Mutations in a minibinder against a LysM domain-containing protein

A tryptophan in a loop, with arginines and lysines nearby, marked the target site on a LysM peptidoglycan-binding domain-containing protein from Oscillospiraceae. The starting design was an 83-residue minibinder. All structures and binding effects described here were computed, not measured.

Target sequence: MVTYPEKLTSGYYRVRKAWKDSKSQVGAYRVLANAKAAADKNPGTHVFTNDGVAIYPVDDATDSGTADYRIHTVVKGDTLWDIAALYLGKGSRYPEIKTLNGLKSNVIYSGWKLKIPN

Starting binder sequence: MSKAERQAIIYDKIAKRYGIPAKLEEQEEENIPSDVEFGGGLLIEVYKDHYLVLREDKNGNFPLDKILDTLDEAIKAAENHFQ

In silico complex, binder last:
């Protein structure tokens, strides 16, 4: 089971909407609990390690190394098409997300945790 | 100008001139900044085409203060912090 230091002595935990979107950064944190609190206060953001591994929020998918999927927390304005475009490279792949999550409709709600196939 | 060159300029203009200790972290990876961590609670993150200014709060965190597009703006923001 992978654990992360409670407090970093070098580098930072960074809170962003996506790792490649550095301008979305809310802040930089040495203390993991403080980074998690910042992510909780800023919907659609994640805690990243200094090297860009998303570690929070944590979903039932657990640690990333063994999961066949990753988790996306739905924010206001998200659509399955846009999520598929972001993670899978093509919006037209959204049915894969529907199948993995057992969805019968295209409607998704803010706060949902969607399984995204790798 | 490389991230490392811009990082060094910020260091020279601020840390050396005002006698403020600083640590520099060089990074080639685009999404990991080359940062200058100044004593006195200022962190400047240098990216390919922009800068993030982060200032320490009372809890020791570095919330974002501002996003800047130019080196001169980043230097000025650091000067303002220490004046």
């Amino acid at each position: 089971m992978v654990t992360y230091p409670e407090k970093l002595t070098s580098g930072y935990y960074r809170v962003r909407k996506a790792w490649k979107d550095s301008k979305s950064q809310v802040g930089a944190y040495r203390v993991l609990a403080n980074a998690k609190a910042a992510a909780d206060k800023n919907p659609g953001t994640h805690v990243f390690t200094n090297d860009g591994v998303a570690i929070y929020p944590v979903d039932d998918a657990t640690d990333s190394g063994t999961a066949d999927y990753r988790i996306h927390t739905v924010v206001k304005g998200d659509t399955l098409w846009d999520i598929a475009a972001l993670y899978l490279g093509k919006g037209s792949r959204y049915p894969e997300i529907k199948t993995l999550n057992g969805l019968k409709s295209n409607v998704i709600y803010s706060g949902w945790k969607l399984k995204i196939p790798n | 100008m490389s991230k490392a060159e811009r990082q060094a300029i910020i260091y020279d203009k601020i840390a050396k001139r005002y006698g403020i200790p600083a640590k520099l972290e060089e990074q080639e990876e685009e999404n990991i900044p080359s940062d200058v961590e100044f004593g006195g609670g200022l962190l400047i993150e240098v990216y390919k085409d922009h800068y993030l200014v982060l200032r320490e709060d009372k809890n020791g965190n570095f919330p974002l203060d501002k996003i800047l597009d130019t080196l001169d703006e980043a230097i000025k923001a650091a000067e303002n912090h220490f004046q």

In the starting model, binder Asn31 and Ile32 rested on that tryptophan, Trp19. Binder Asp35 and Glu45 formed salt bridges with target Arg14, and binder Glu37 with target Arg30. The binder's fifth strand paired through the backbones of Phe62 and Leu64 with target Ala28 and Val26. Each variant was made by mutating the best binder so far, called the parent.

Variant 1 combined Ile32Val, Glu45Leu, Leu52Met and Leu64Val and came out far behind the parent in the prediction. Leucine at position 45, in the third strand, could form neither the salt bridge to target Arg14 nor the hydrogen bond to target Gln25. Val32 stayed on target Trp19, while Met52 and Val64 added packing on target Lys23 and Val26. The polar losses probably outweighed these gains, although no mutation was isolated.

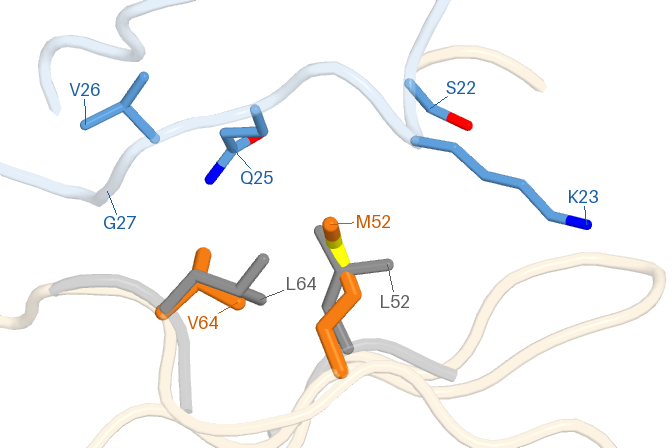
Leu64Val and Leu52Met near target Lys23, Gln25 and Val26, with old side chains gray, new ones orange and target residues blue. Throughout, dashed lines are the polar contacts of just the one model drawn; the description keeps to bonds found in a majority of the models.

Variant 2, with Asn31Asp, Pro33Leu, Tyr47Phe and Ile67Pro, was predicted to bind far more weakly. It could not be placed reliably on the target. Phenylalanine lacked the hydroxyl that probably made Tyr47's hydrogen bond to target Arg16, and proline may have distorted the fifth strand where Ile67 had touched target Lys23.

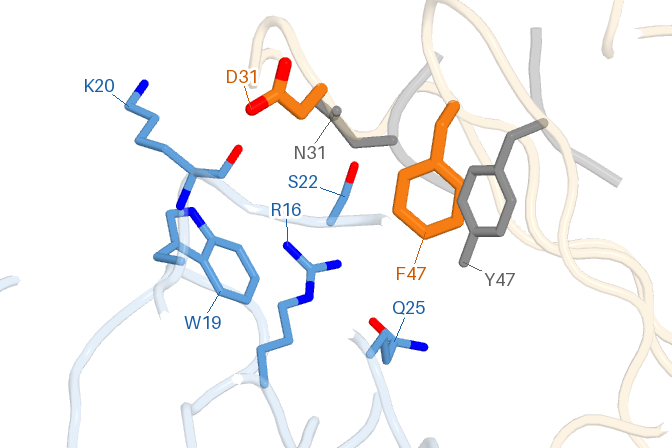
Asn31Asp and Tyr47Phe with target Arg16, Trp19, Lys20 and Ser22.

Pro33Ile, Glu37Arg, Glu45Asn and His50Tyr put variant 3 far behind in the prediction, with no dependable binding geometry. The mutations removed the glutamates paired with target Arg30 and Arg14, replacing the first with a positive charge. A poorer electrostatic match was a plausible cause.

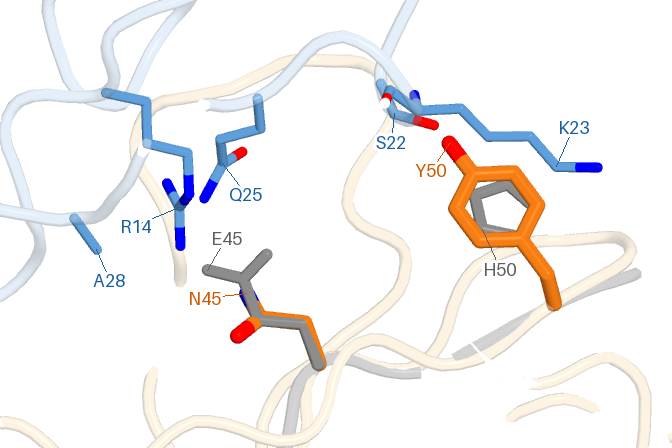
His50Tyr and Glu45Asn laid onto the parent's pose, near target Arg14, Ser22, Lys23 and Gln25.

Variant 4 carried only Tyr47Asp and was predicted to bind far more weakly. This loop tyrosine had hydrogen-bonded to target Arg16 and lain against target Ser22, and without it the binder's placement became uncertain. Aspartate's charge suited arginine, but it was probably too short to replace the ring and its hydroxyl.

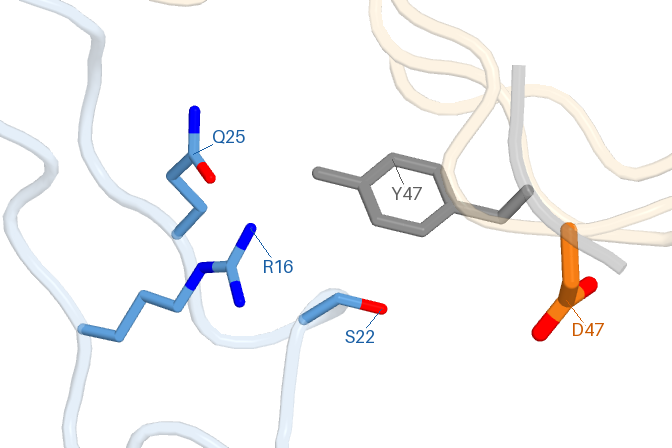
Tyr47Asp laid onto the parent's pose, with target Arg16, Ser22 and Gln25.

Ile32Thr, in variant 5, left predicted binding about the same. The loop isoleucine had packed against target Trp19, whereas the smaller, polar threonine only grazed target Trp19 and Asn50. That packing therefore seemed dispensable, but the mutation was not carried forward at this step.

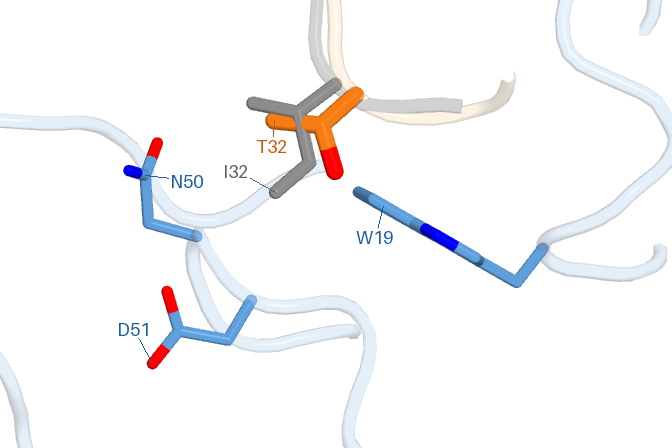
Ile32Thr beside target Trp19, Asn50 and Asp51.

Variant 6 introduced Glu45Arg, Asn61Gln, Pro63Ala and Leu64Phe, and its predicted binding fell sharply. No trustworthy arrangement of the complex emerged. Arginine at position 45 would have replaced attraction to target Arg14 with repulsion, although the other mutations, all in the pairing strand, may have contributed.

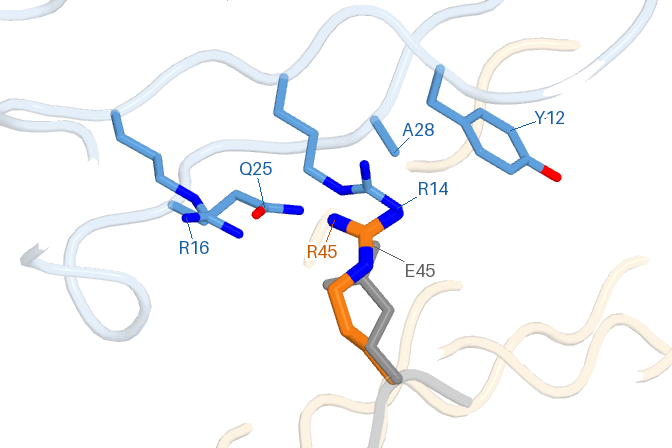
Glu45Arg laid onto the parent's pose, near target Arg14, Arg16 and Gln25.

Variant 7 combined Gln27Glu, Asn31Tyr, Ile32Thr and Asp35Thr and came out ahead in the prediction, becoming the new parent. Tyr31 kept the backbone hydrogen bond to target Arg16 and the packing on target Trp19 and Lys20. Thr32 now lay against target Asn50 and hydrogen-bonded to its backbone. Thr35 gave up the salt bridge to target Arg14, and position 27 still made no lasting contact. In the binder's first strand, Lys23 and Glu25 gained hydrogen bonds to the backbones of target Thr9 and Gly11, although that lysine also approached the like charge of target Arg30. The broader interface may have explained the gain, which could not be assigned to any one mutation.

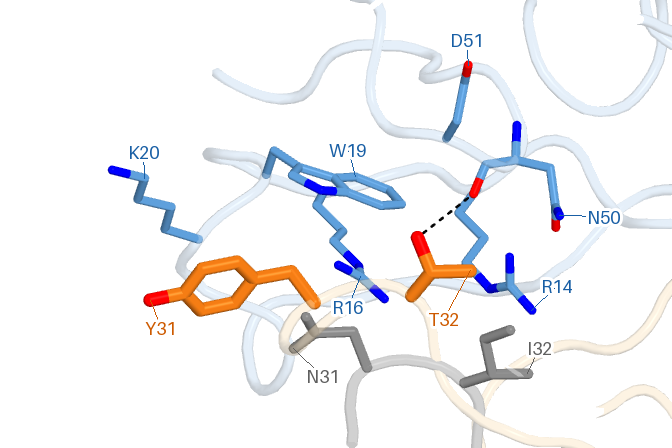
Asn31Tyr and Ile32Thr with target Arg16, Trp19, Lys20 and Asn50.

With Leu43Phe, Tyr47His, Leu54Ile and Asn59Ser, variant 8 fell far behind the new parent in the prediction. His47 lost the tyrosine's hydrogen bonds to target Arg16 and Gln25, and Ile54 no longer covered target Gly27. Phe43 kept target Tyr12 and reached target Ala28, which binder Phe62 ceased to pack against, while Ser59 lost only a marginal contact. Given variant 4, removing Tyr47 was a likely contributor.

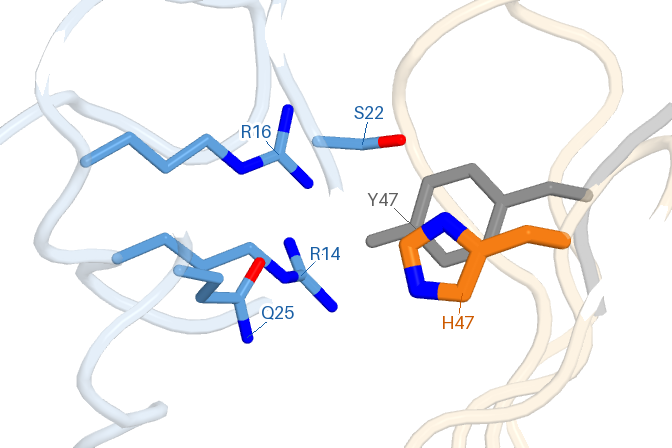
Tyr47His near target Arg16, Ser22 and Gln25.

Leu54Tyr alone, in variant 9, made predicted binding far weaker. This fourth-strand residue still lay on target Gly27 and gained a hydrogen bond to target Gln25. However, binder Tyr47 lost its own bond to that glutamine, and binder Phe62 lost its packing on target Ala28. The larger, polar side chain appeared to compete with its neighbors.

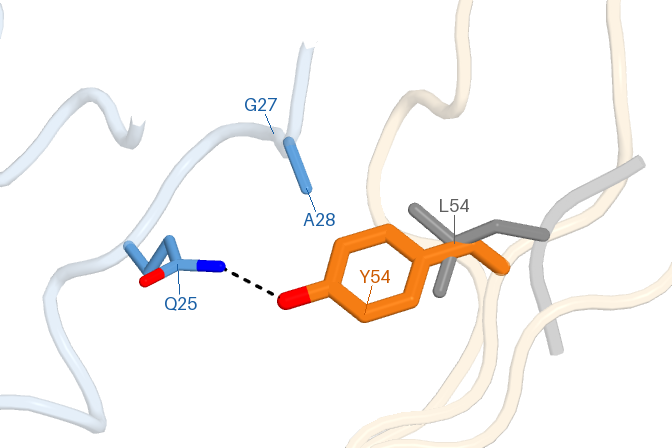
Leu54Tyr with target Gln25, Gly27 and Ala28.

Variant 10, Leu64Gln, came out about level in the prediction and was not kept. Glutamine preserved the backbone pairing with target Val26 and added a hydrogen bond to the backbone of target Gln25. The position seemed to act mainly through its main chain.

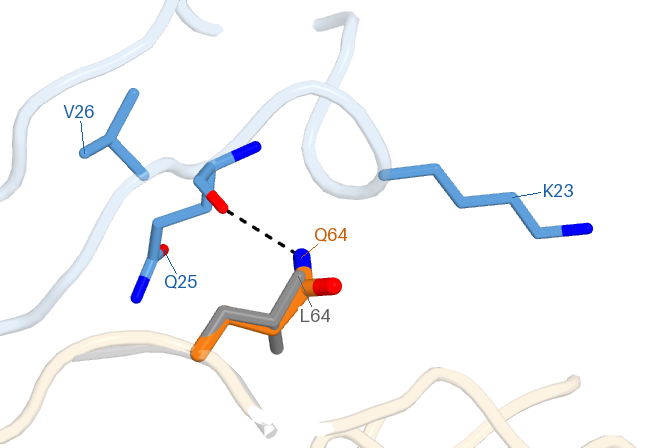
Leu64Gln beside target Lys23, Gln25 and Val26.

Variant 11 carried Lys23Glu, Glu25Pro, Tyr31Glu and Thr32Ile and was predicted to bind far more weakly. The first strand lost its hydrogen bonds to target Thr9 and Gly11, and Ile32 returned from target Asn50 to Trp19. Glu31 retained the tyrosine's contacts. Removing the positive charge near target Arg30 apparently did not offset the loss of the bonds gained in variant 7.

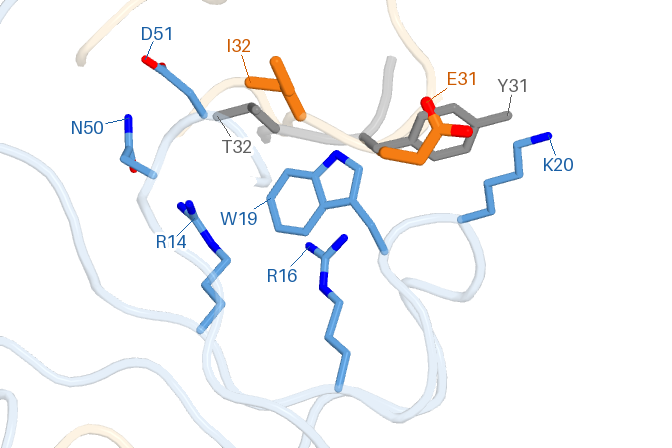
Tyr31Glu and Thr32Ile near target Arg16, Trp19, Lys20 and Asn50.

Glu45Thr, Leu52Val, Pro63Arg and Asp69Arg left variant 12 far behind in the prediction, without a reliable docked position. Threonine could not replace Glu45's salt bridge to target Arg14, and valine shortened the side chain that had rested on target Gln25. The added arginines may also have been unfavorable against this basic surface.

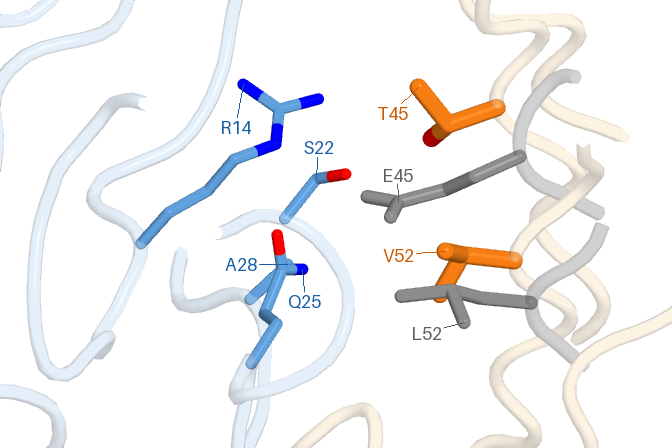
Glu45Thr and Leu52Val laid onto the parent's pose, with target Arg14, Ser22 and Gln25.

Variant 13, comprising Tyr31Glu, Thr32Ser, Leu54Asn and Leu64Met, was predicted to bind more weakly. Glu31 kept only its packing on target Lys20, and Ser32 lost hold of target Asn50. Asn54 left target Gly27 and hydrogen-bonded to target Gln25, while binder Tyr47 lost that bond, as in variant 9. Met64 preserved the backbone pairing, suggesting that the cost lay in the other mutations.

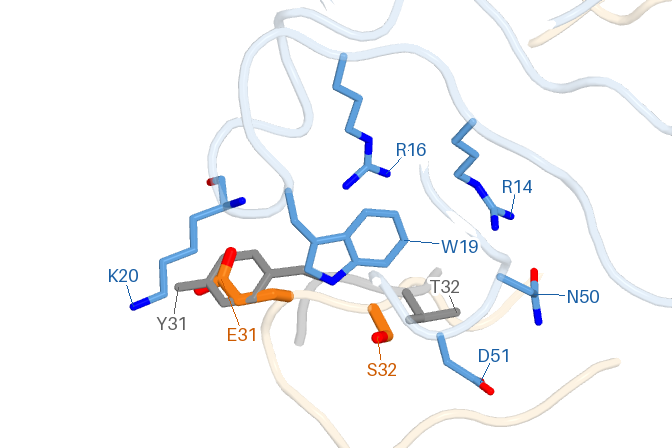
Tyr31Glu and Thr32Ser with target Arg16, Trp19, Lys20 and Asn50.

In variant 14, Pro33Ala, Glu37Asn, Glu45Asp and Pro63Phe greatly weakened predicted binding. Asn37 still bonded to target Tyr12 but lost the salt bridge to target Arg30. Asp45 kept its salt bridge to target Arg14 but, perhaps for lack of reach, missed target Gln25. Ala33 and Phe63 made only glancing contacts, and the first strand's hydrogen bonds disappeared. A new bond from binder Thr35 to target Arg14 apparently did not compensate.

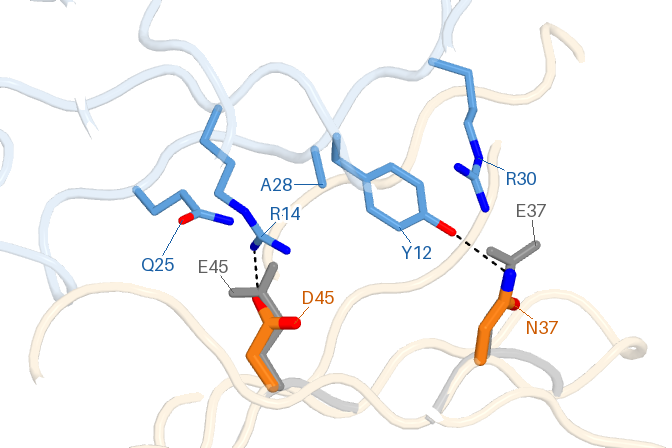
Glu45Asp and Glu37Asn near target Tyr12, Arg14, Gln25 and Arg30.

Variant 15 carried Pro33Trp alone and came out behind in the prediction. Where proline had touched target Arg14, tryptophan also reached target Trp19 and Asn50. Yet binder Tyr31 lost its backbone hydrogen bond to target Arg16, and the first strand lost its bonds to target Thr9 and Gly11. Exchanging a compact, rigid residue for a bulky one may have shifted the loop and the preceding strand.

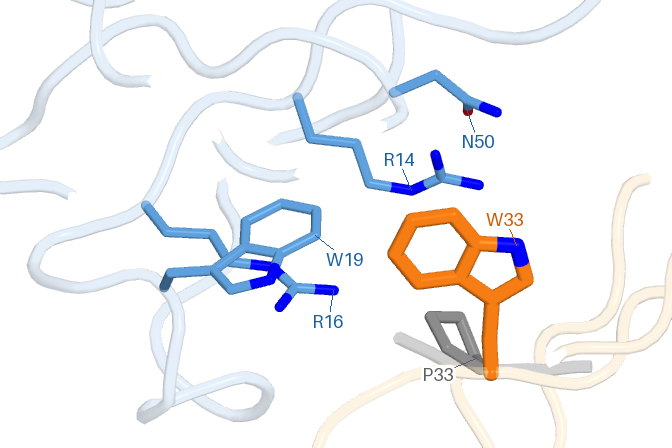
Pro33Trp with target Arg14, Arg16, Trp19 and Asn50, the parent laid onto the variant's pose.

Variant 16 carried Pro63Leu alone and was predicted to bind more tightly, so it became the parent. Proline had only brushed target Val26 and Gly27, whereas leucine packed against target Tyr29. This hydrophobic contact, perhaps helped by leucine's better fit to a strand, probably explained the gain, which came even though binder Phe62 stopped packing on target Ala28.

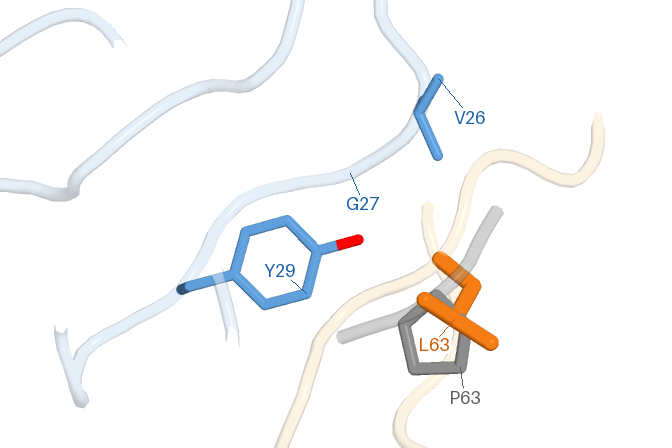
Pro63Leu beside target Val26, Gly27 and Tyr29.

Glu25His, Leu54Ile, Phe62Lys and Leu63Ala placed variant 17 behind this parent in the prediction. Lys62 kept the backbone pairing with target Ala28 but lost the packing on target Tyr12. Ala63 no longer reached target Tyr29, and Ile54 came off target Gly27. His25 lost the glutamate's contacts with target Ser10 and Gly11, and binder Lys23 released target Thr9. Backbone pairing seemed unable to make up for these scattered losses.

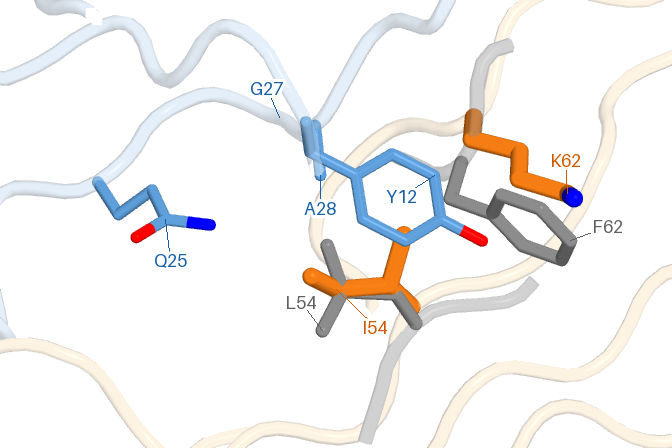
Phe62Lys and Leu54Ile with target Tyr12, Gln25, Gly27 and Ala28.

Variant 18 combined Glu37His, Asn61Leu, Phe62Trp and Leu63Lys and was predicted to bind more weakly. His37 kept the hydrogen bond to target Tyr12 but not the salt bridge to target Arg30. Leu61 touched target Asn34 without hydrogen-bonding to it, and neither Leu61 nor Lys63 packed on target Tyr29. Trp62 traded its contacts with target Tyr12 and Ala28 for a backbone hydrogen bond to target Tyr29, suggesting a shifted strand.

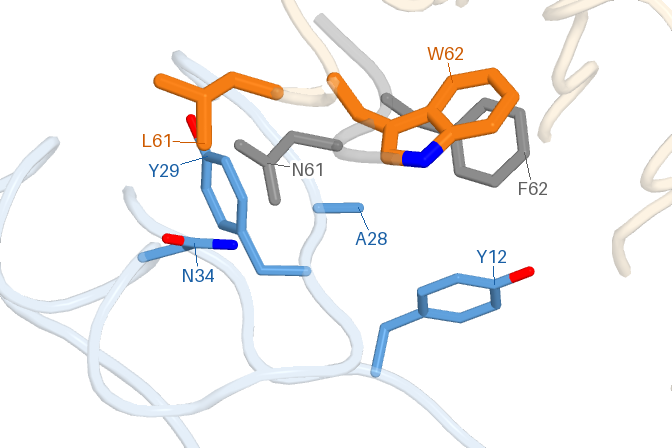
Phe62Trp and Asn61Leu near target Tyr12, Ala28, Tyr29 and Asn34.

The best design overall was variant 16, which came out far ahead of the start in the prediction and had a confidently modelled interface. It carried Gln27Glu, Asn31Tyr, Ile32Thr, Asp35Thr and Pro63Leu.

Final binder sequence: MSKAERQAIIYDKIAKRYGIPAKLEEEEEEYTPSTVEFGGGLLIEVYKDHYLVLREDKNGNFLLDKILDTLDEAIKAAENHFQ

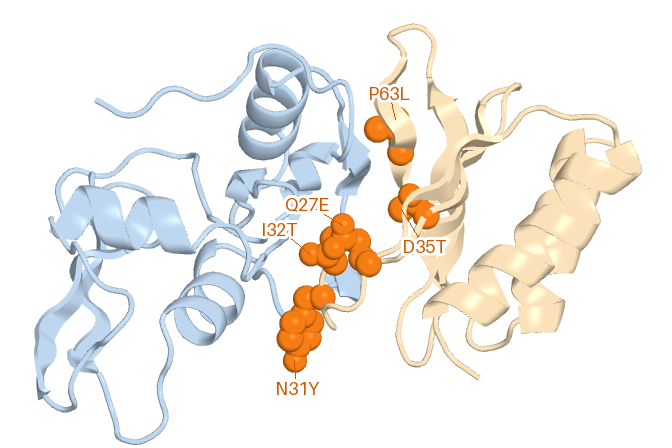
The whole final complex, with the target pale blue, the binder pale orange and side chains that differ from the start as orange spheres.

Overall, the predictions favored a binder that met the target's arginines with side chains of suitable chemistry and reach: glutamate at 45 for target Arg14 and Gln25, glutamate at 37 for target Arg30 and Tyr12, and tyrosine at 47 for target Arg16 and Gln25. They also favored a strand paired with target Val26 and Ala28, presenting Asn61 to target Asn34, Phe62 to target Tyr12 and Leu63 to target Tyr29, while position 64 accepted leucine or glutamine. Leucine was preferred at 54, over target Gly27, and proline at 33, against target Arg14. Binder Tyr31 covered target Trp19, and binder Lys23, Glu25 and Thr32 extended the interface through hydrogen bonds to the target's backbone.

Single mutations supported the preferences at binder positions 33, 47, 54 and 63, whereas the others rested on combined mutations and were less certain. The predictions disfavored designs that shortened, neutralized or reversed the charge of Glu37 or Glu45, replaced Tyr47, or gained contacts at positions 33 or 54 at the expense of existing hydrogen bonds.